The starting design is a 118-residue nanobody (VHH) that has no reliably predicted position on its target, the Cys-tRNA(Pro)/Cys-tRNA(Cys) deacylase from Bacillota. All structures and binding effects here are computed, and only experiments could confirm them.

Target sequence: MTKKVAKTNAARMLDKEKITYESLYYTVEDGKVDGVSVAGKIGYPPELVYKTLVASGASKQAYVFVIPVAEELDLKKAAKAAGEKKIEMVPVKDILSLTGYVRGGCSPVGMKKSFPTFVSAEAEQLSQLIVSAGKIGMQIKLAPTELVSVTKGQFAELTVLSQ

Starting nanobody: QVQLQESGGGLVQPGGSLRLSCIASGRTSSIFFMGWFRQVPGKERTFVSGISGKNDRTYYVNSVKGRFTISRDRAKNTVYLQMNSLKPEDTAVYYCAAFLLKNPPDYWGQGTQVTVSS

This is the structural model for those sequences.
Amino acid sequence: MTKKVAKTNAARMLDKEKITYESLYYTVEDGKVDGVSVAGKIGYPPELVYKTLVASGASKQAYVFVIPVAEELDLKKAAKAAGEKKIEMVPVKDILSLTGYVRGGCSPVGMKKSFPTFVSAEAEQLSQLIVSAGKIGMQIKLAPTELVSVTKGQFAELTVLSQ
Amino acid sequence: QVQLQESGGGLVQPGGSLRLSCIASGRTSSIFFMGWFRQVPGKERTFVSGISGKNDRTYYVNSVKGRFTISRDRAKNTVYLQMNSLKPEDTAVYYCAAFLLKNPPDYWGQGTQVTVSS
């Protein structure tokens, strides 16, 4: 059974830039939308699936951080990468107005404004990674270098190493 | 070039247990993640559980947490999936997979059938 979903702004931007990507779809069921559950639904290891976090610096500048779904953002490393004195997460209620995407469907690609974007350094080793396509139920798979190119971002050390 | 050999599937009653094994051979030192996926006919393959090659961090989808345990024996290059408290919805073909850095996940076992009869 195939259900087509309308292209998101992220997908349209990738098409316009002629970037190779694959669209991946999953059905949404209540209580099963954490990043590891999504990885299972689309058939990929969680270490290839990345979540998009929006944070603000002391300057009030917003920043985008893209890290593996099972990892946590290290706020000190994020501040260092962004050149900010401190970084704090943007309140969930502000995500839609800031990015144009709903929580849980926030893509690093095609936000309504350009924000400095940082992708976790371990992604550089991968041939492909998976991020939200900008809508709950849809993911995109693309090369990390293409993600950095289309977002005009950079790789950085961002995650808390937990044992 | 990695070869994967699965074993341990079978027929079991609800509430029962099975232990799947996956033996890896070849260039196993380059594996960054090994895991189990399952597929029901007519549906897409889904991730079940996996273990990181670097730090042995384990992952489980919510539907199997507390019931399934993944582990590895590095000396034998073997990954195990202990499946307890099996339910009819766990019925599927279970595939072992190995993922390498810088390459797409290309290495899959042949699959082993797990059937939980109602």

Residues are numbered sequentially along each chain, without an antibody numbering scheme. Every mutation is in the nanobody, and each mutant is built from and compared with the best design so far, called the template.

## Mutant 1: F33Y

F33Y adds a hydroxyl to a CDR1 ring whose contacts are unknown, since the template's placement is uncertain. Would this mutant be predicted to bind better or worse?

Result: Worse than the template. Its placement is also uncertain, so no contact explains the decline.

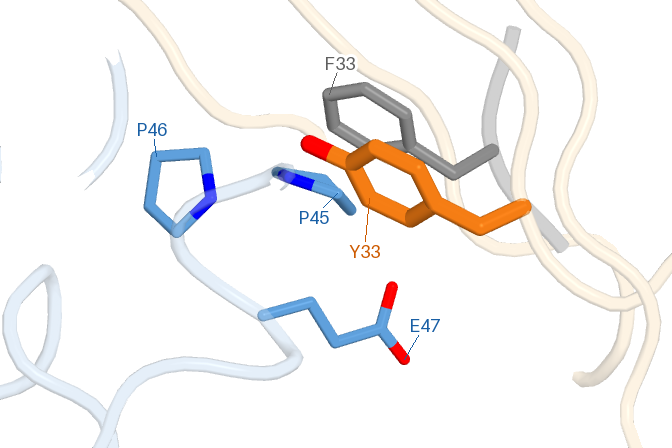
F33Y near target P45, P46 and E47, with the old side chain gray, the new one orange and target residues blue. Dashes in these pictures mark polar contacts in a single prediction; some don't hold up in repeat predictions, and the text doesn't count them.

## Mutant 2: R57Y

R57Y replaces a positively charged CDR2 residue, which has no established partner, with a neutral aromatic one. Does it compromise predicted binding?

Result: No, it roughly matches the template. The nanobody still lacks a dependable pose, and the mutation is not kept.

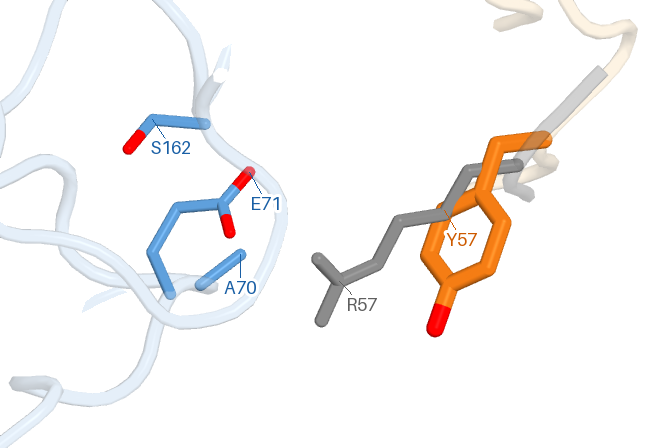
R57Y with target A70, E71 and S162.

## Mutant 3: S52D

S52D puts a negative charge in place of a small CDR2 serine of unknown contacts. Is predicted binding lost?

Result: Yes, it declines. Neither design docks convincingly, which leaves the cause open.

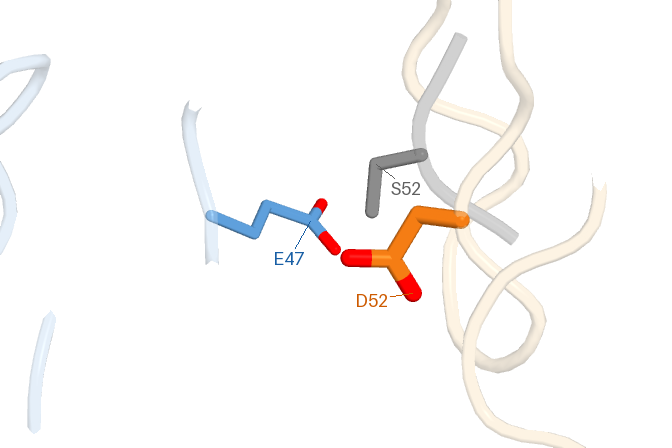
S52D beside target E47.

## Mutant 4: Y59I

Y59I exchanges a CDR2 tyrosine, as yet without assigned contacts, for a branched aliphatic residue. Is predicted binding increased, decreased or unchanged?

Result: Essentially unchanged. I59 rests against target P46 in the model, but that nonpolar contact brings no overall advantage, and tyrosine stays.

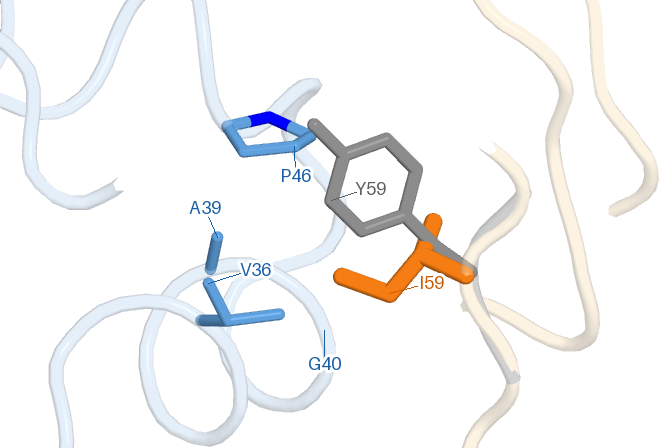
Y59I with target V36, A39, G40 and P46, the old binder laid onto the new pose.

## Mutant 5: F32V

F32V trades a CDR1 ring with no known partners for a smaller hydrophobic group. Should we expect better or worse binding?

Result: Worse, by prediction. Lost nonpolar surface might matter, but there is no trustworthy pose to check this against.

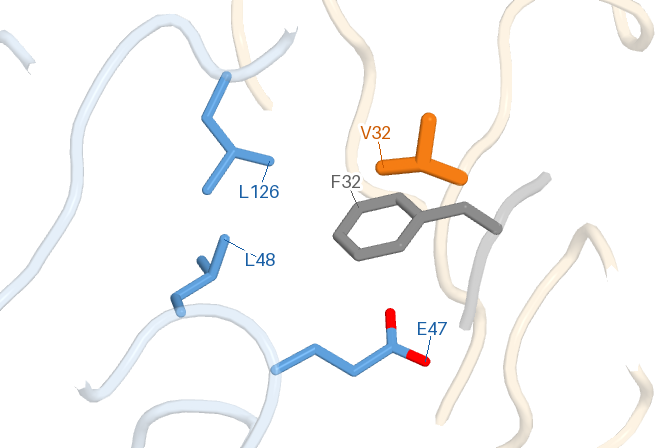
F32V with target E47, L48 and L126.

## Mutant 6: S52R

S52R gives CDR2 a long, positive side chain where serine's contacts remain undefined. Does it compromise modelled binding?

Result: Yes, it does, and the pose stays unresolved. Both charges fare poorly here, which suggests that the position prefers something small and neutral.

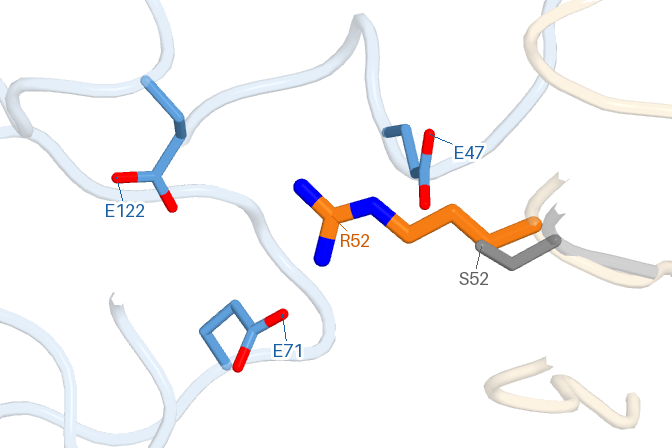
S52R with target E47, E71 and E122.

## Mutant 7: S30G

S30G removes the side chain of a CDR1 serine that has no identifiable partner. Is binding lost in the prediction?

Result: No, it is gained, and S30G enters the template. The nanobody now has a defined pose, although G30 makes no lasting contact with the target. Glycine may let the loop adopt a more suitable backbone shape.

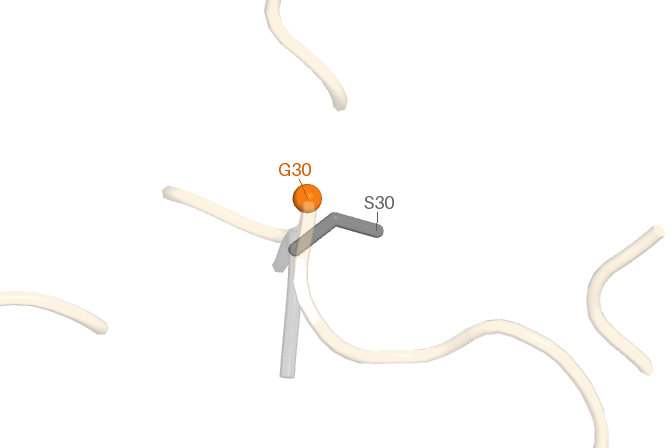
S30G, with no target residue close enough to draw.

## Mutant 8: K54R

K54R preserves the positive charge of a CDR2 lysine that has no stable hold on the target. Does computed binding increase, decrease or stay unchanged?

Result: It is about unchanged. R54 only grazes target E47, E122 and L126, apparently too lightly to help. The template keeps its lysine.

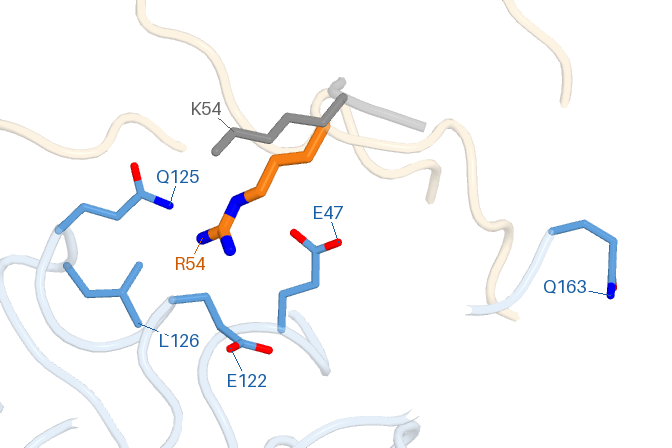
K54R with target E47, E122, Q125 and L126.

## Mutant 9: R57Y

R57Y now comes on the S30G template. Here R57 lies against target A70, hydrogen-bonds to its backbone and forms a salt bridge with target E71. Would tyrosine be predicted to bind better or worse?

Result: Worse, and the pose becomes uncertain. Tyrosine cannot supply the salt bridge. The same mutation may have been neutral earlier because there was no settled interface to disrupt.

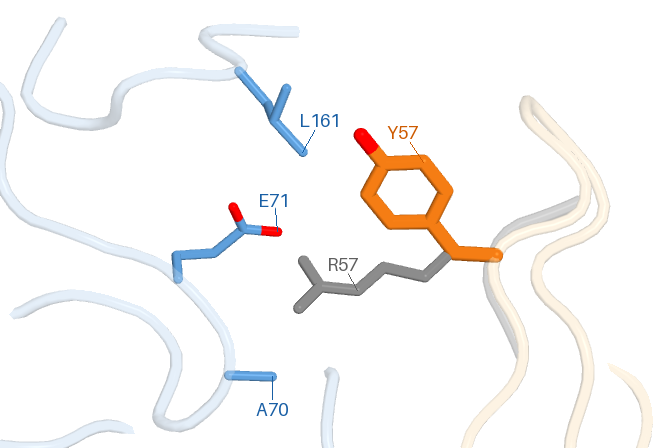
R57Y laid onto the earlier design's pose, with target A70, E71 and L161.

## Mutant 10: N55A

N55A strips the amide from a CDR2 residue that does not consistently touch the target. Does it compromise predicted binding?

Result: Yes, and the nanobody can no longer be placed reliably. Target contacts do not explain this; the asparagine may help shape its own loop.

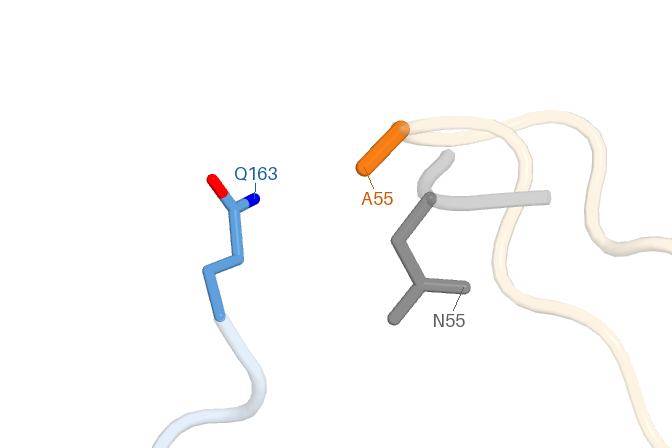
N55A with target Q163.

## Mutant 11: F33I/Y59D

F33I/Y59D removes two aromatic rings. F33 in CDR1 covers target P45, P46 and E47, while Y59 in CDR2 meets target P46, E47 and A70 and hydrogen-bonds to E47. Is modelled binding lost?

Result: Yes, it declines sharply, leaving no clear pose. Reduced packing and an aspartate repelled by E47 are both plausible causes, but this mutant cannot separate them.

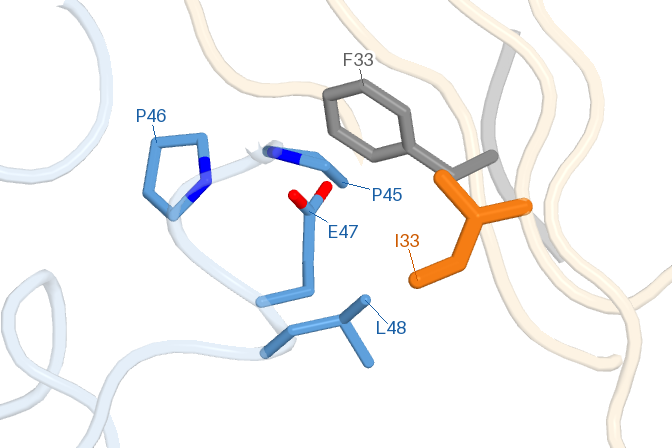
The F33I mutation with target P45, P46, E47 and L48.

## Mutant 12: R57H/L101S

R57H/L101S shortens the CDR2 arginine that engages target A70 and E71, and puts a small polar residue where a CDR3 leucine leans on target Q125. Is predicted binding increased, decreased or unchanged?

Result: Greatly decreased, with the docking now in doubt. Histidine lacks arginine's reach and dependable charge, and serine offers little packing surface. Either or both could be responsible.

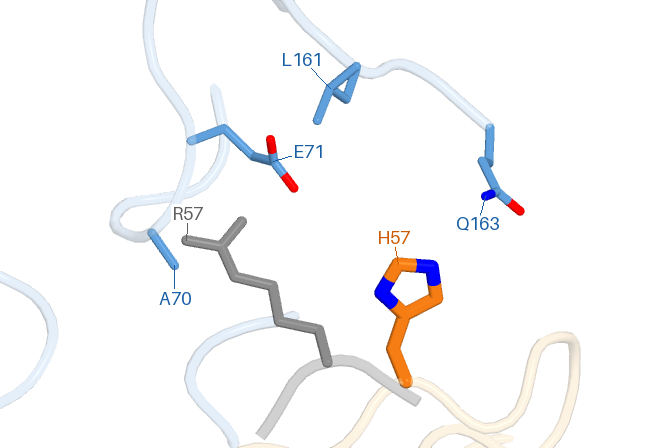
The R57H mutation with target A70, E71, L161 and Q163.

## Mutant 13: F33M

F33M substitutes a flexible hydrophobic chain for the ring over target P45, P46 and E47. Would modelled binding be better or worse?

Result: Far worse, with no convincing pose. Hydrophobicity alone seems insufficient, perhaps because a flat aromatic face suits proline rings. Since tyrosine also did worse on the starting design, the preference appears to be for phenylalanine itself.

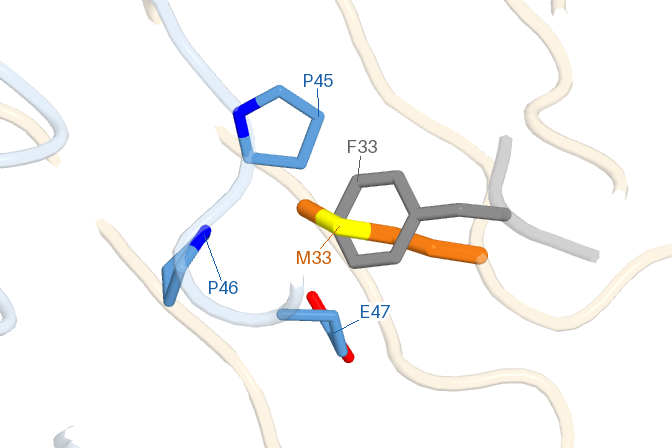
F33M with target P45, P46 and E47.

## Mutant 14: I31T/K54R

I31T/K54R makes a CDR1 residue smaller and more polar, and swaps lysine for arginine in CDR2. Neither old residue holds a steady contact with the target. Does the pair compromise predicted binding?

Result: No, it is a large improvement, and both mutations join S30G in the template. R54 forms a salt bridge with target E47, and nanobody framework residue F47 gains contact with target G43. T31 has no persistent target partner. Because K54R alone made little difference, I31T appears to matter, perhaps by adjusting the loops, though it may need R54 to do so.

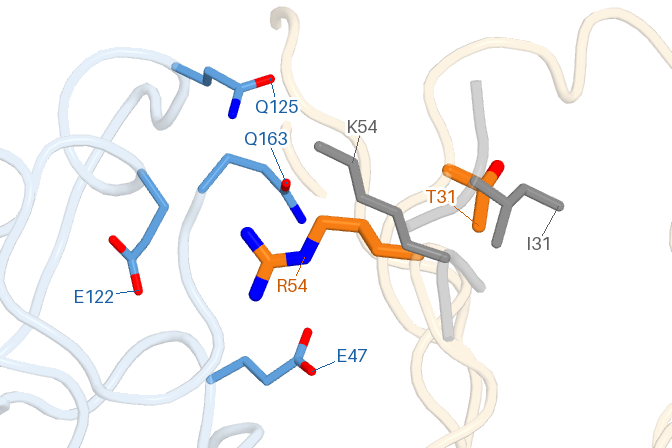
I31T/K54R with target E47, E122, Q125 and Q163.

## Mutant 15: F32H/S52A

F32H/S52A puts a polar ring where F32 in CDR1 nestles against target L48 and L126, and removes the CDR2 hydroxyl that hydrogen-bonds to target E47. Is computed binding lost?

Result: Yes, it falls steeply, and the pose is no longer secure. Histidine probably suits the leucines less well, and alanine's side chain cannot hydrogen-bond. How the loss divides between them is unknown.

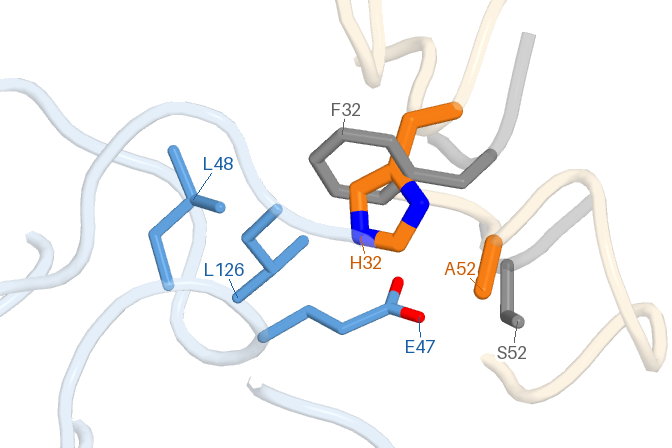
F32H/S52A with target E47, L48 and L126.

## Mutant 16: T58I

T58I makes the CDR2 position between R57 and Y59 more hydrophobic. The threonine has no regular contact with the target. Is predicted binding increased, decreased or unchanged?

Result: Increased, and T58I is carried forward. I58 makes no regular target contact either, so the benefit is presumably indirect, possibly from steadying the segment that presents its two neighbours.

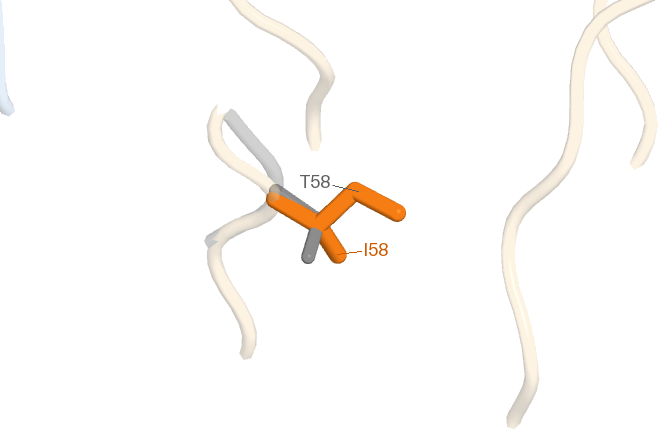
T58I, with no target residue near enough to show.

## Mutant 17: L100G

L100G removes a CDR3 side chain that has no sustained contact with the target. Would this mutant be expected to bind better or worse?

Result: Far worse in the prediction, so leucine stays. G100 also lacks a target partner, but contacts shift elsewhere. Nanobody Y59 loses its hydrogen bond to target E47, which F32 now touches. Nanobody L101 trades packing against target Q125 for a backbone-to-backbone hydrogen bond with target S127. L100 may therefore support the loop arrangement that positions other residues.

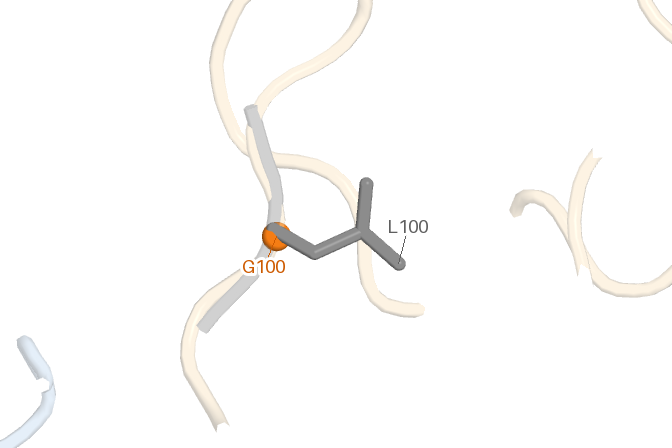
L100G, with no target residue within drawing range.

## The best design and what the target favors

The best design overall is S30G/I31T/K54R/T58I, predicted to bind far better than the start, with a confidently modelled interface.

Final nanobody: QVQLQESGGGLVQPGGSLRLSCIASGRTSGTFFMGWFRQVPGKERTFVSGISGRNDRIYYVNSVKGRFTISRDRAKNTVYLQMNSLKPEDTAVYYCAAFLLKNPPDYWGQGTQVTVSS

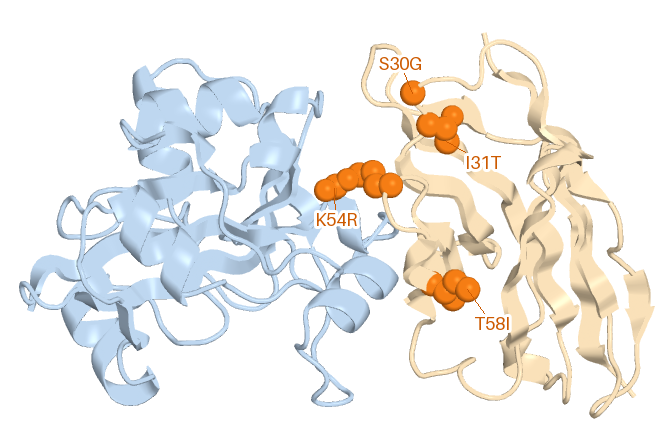
The whole final complex, target pale blue and binder pale orange, with side chains that differ from the start as orange spheres.

The predictions favor an aromatic surface around target P45, P46, E47 and L48. Nanobody F33 and Y59 cover the middle of this patch, F32 meets target L48 and L126, and F99 meets P45 and L48. The framework contributes too: F37 lies against target G43, Y44 and P45, while F47 touches G40, G43 and P46 and makes a backbone hydrogen bond with G40. Nanobody L101 adds packing against target Q125.

For polar contacts, they favor hydroxyls at nanobody S52 and Y59 to hydrogen-bond with target E47, and arginine at 57 to reach the backbone of target A70. The salt bridges from R54 and R57 appear in earlier templates but not among the final contacts, so they are less certain requirements.

The models also favor nanobody G30, I58 and the T31/R54 pair, probably in part for loop shape. They argue against replacing F32 or F33, putting a charge at 52, or trimming N55 or L100, which seem to matter even without a steady target contact.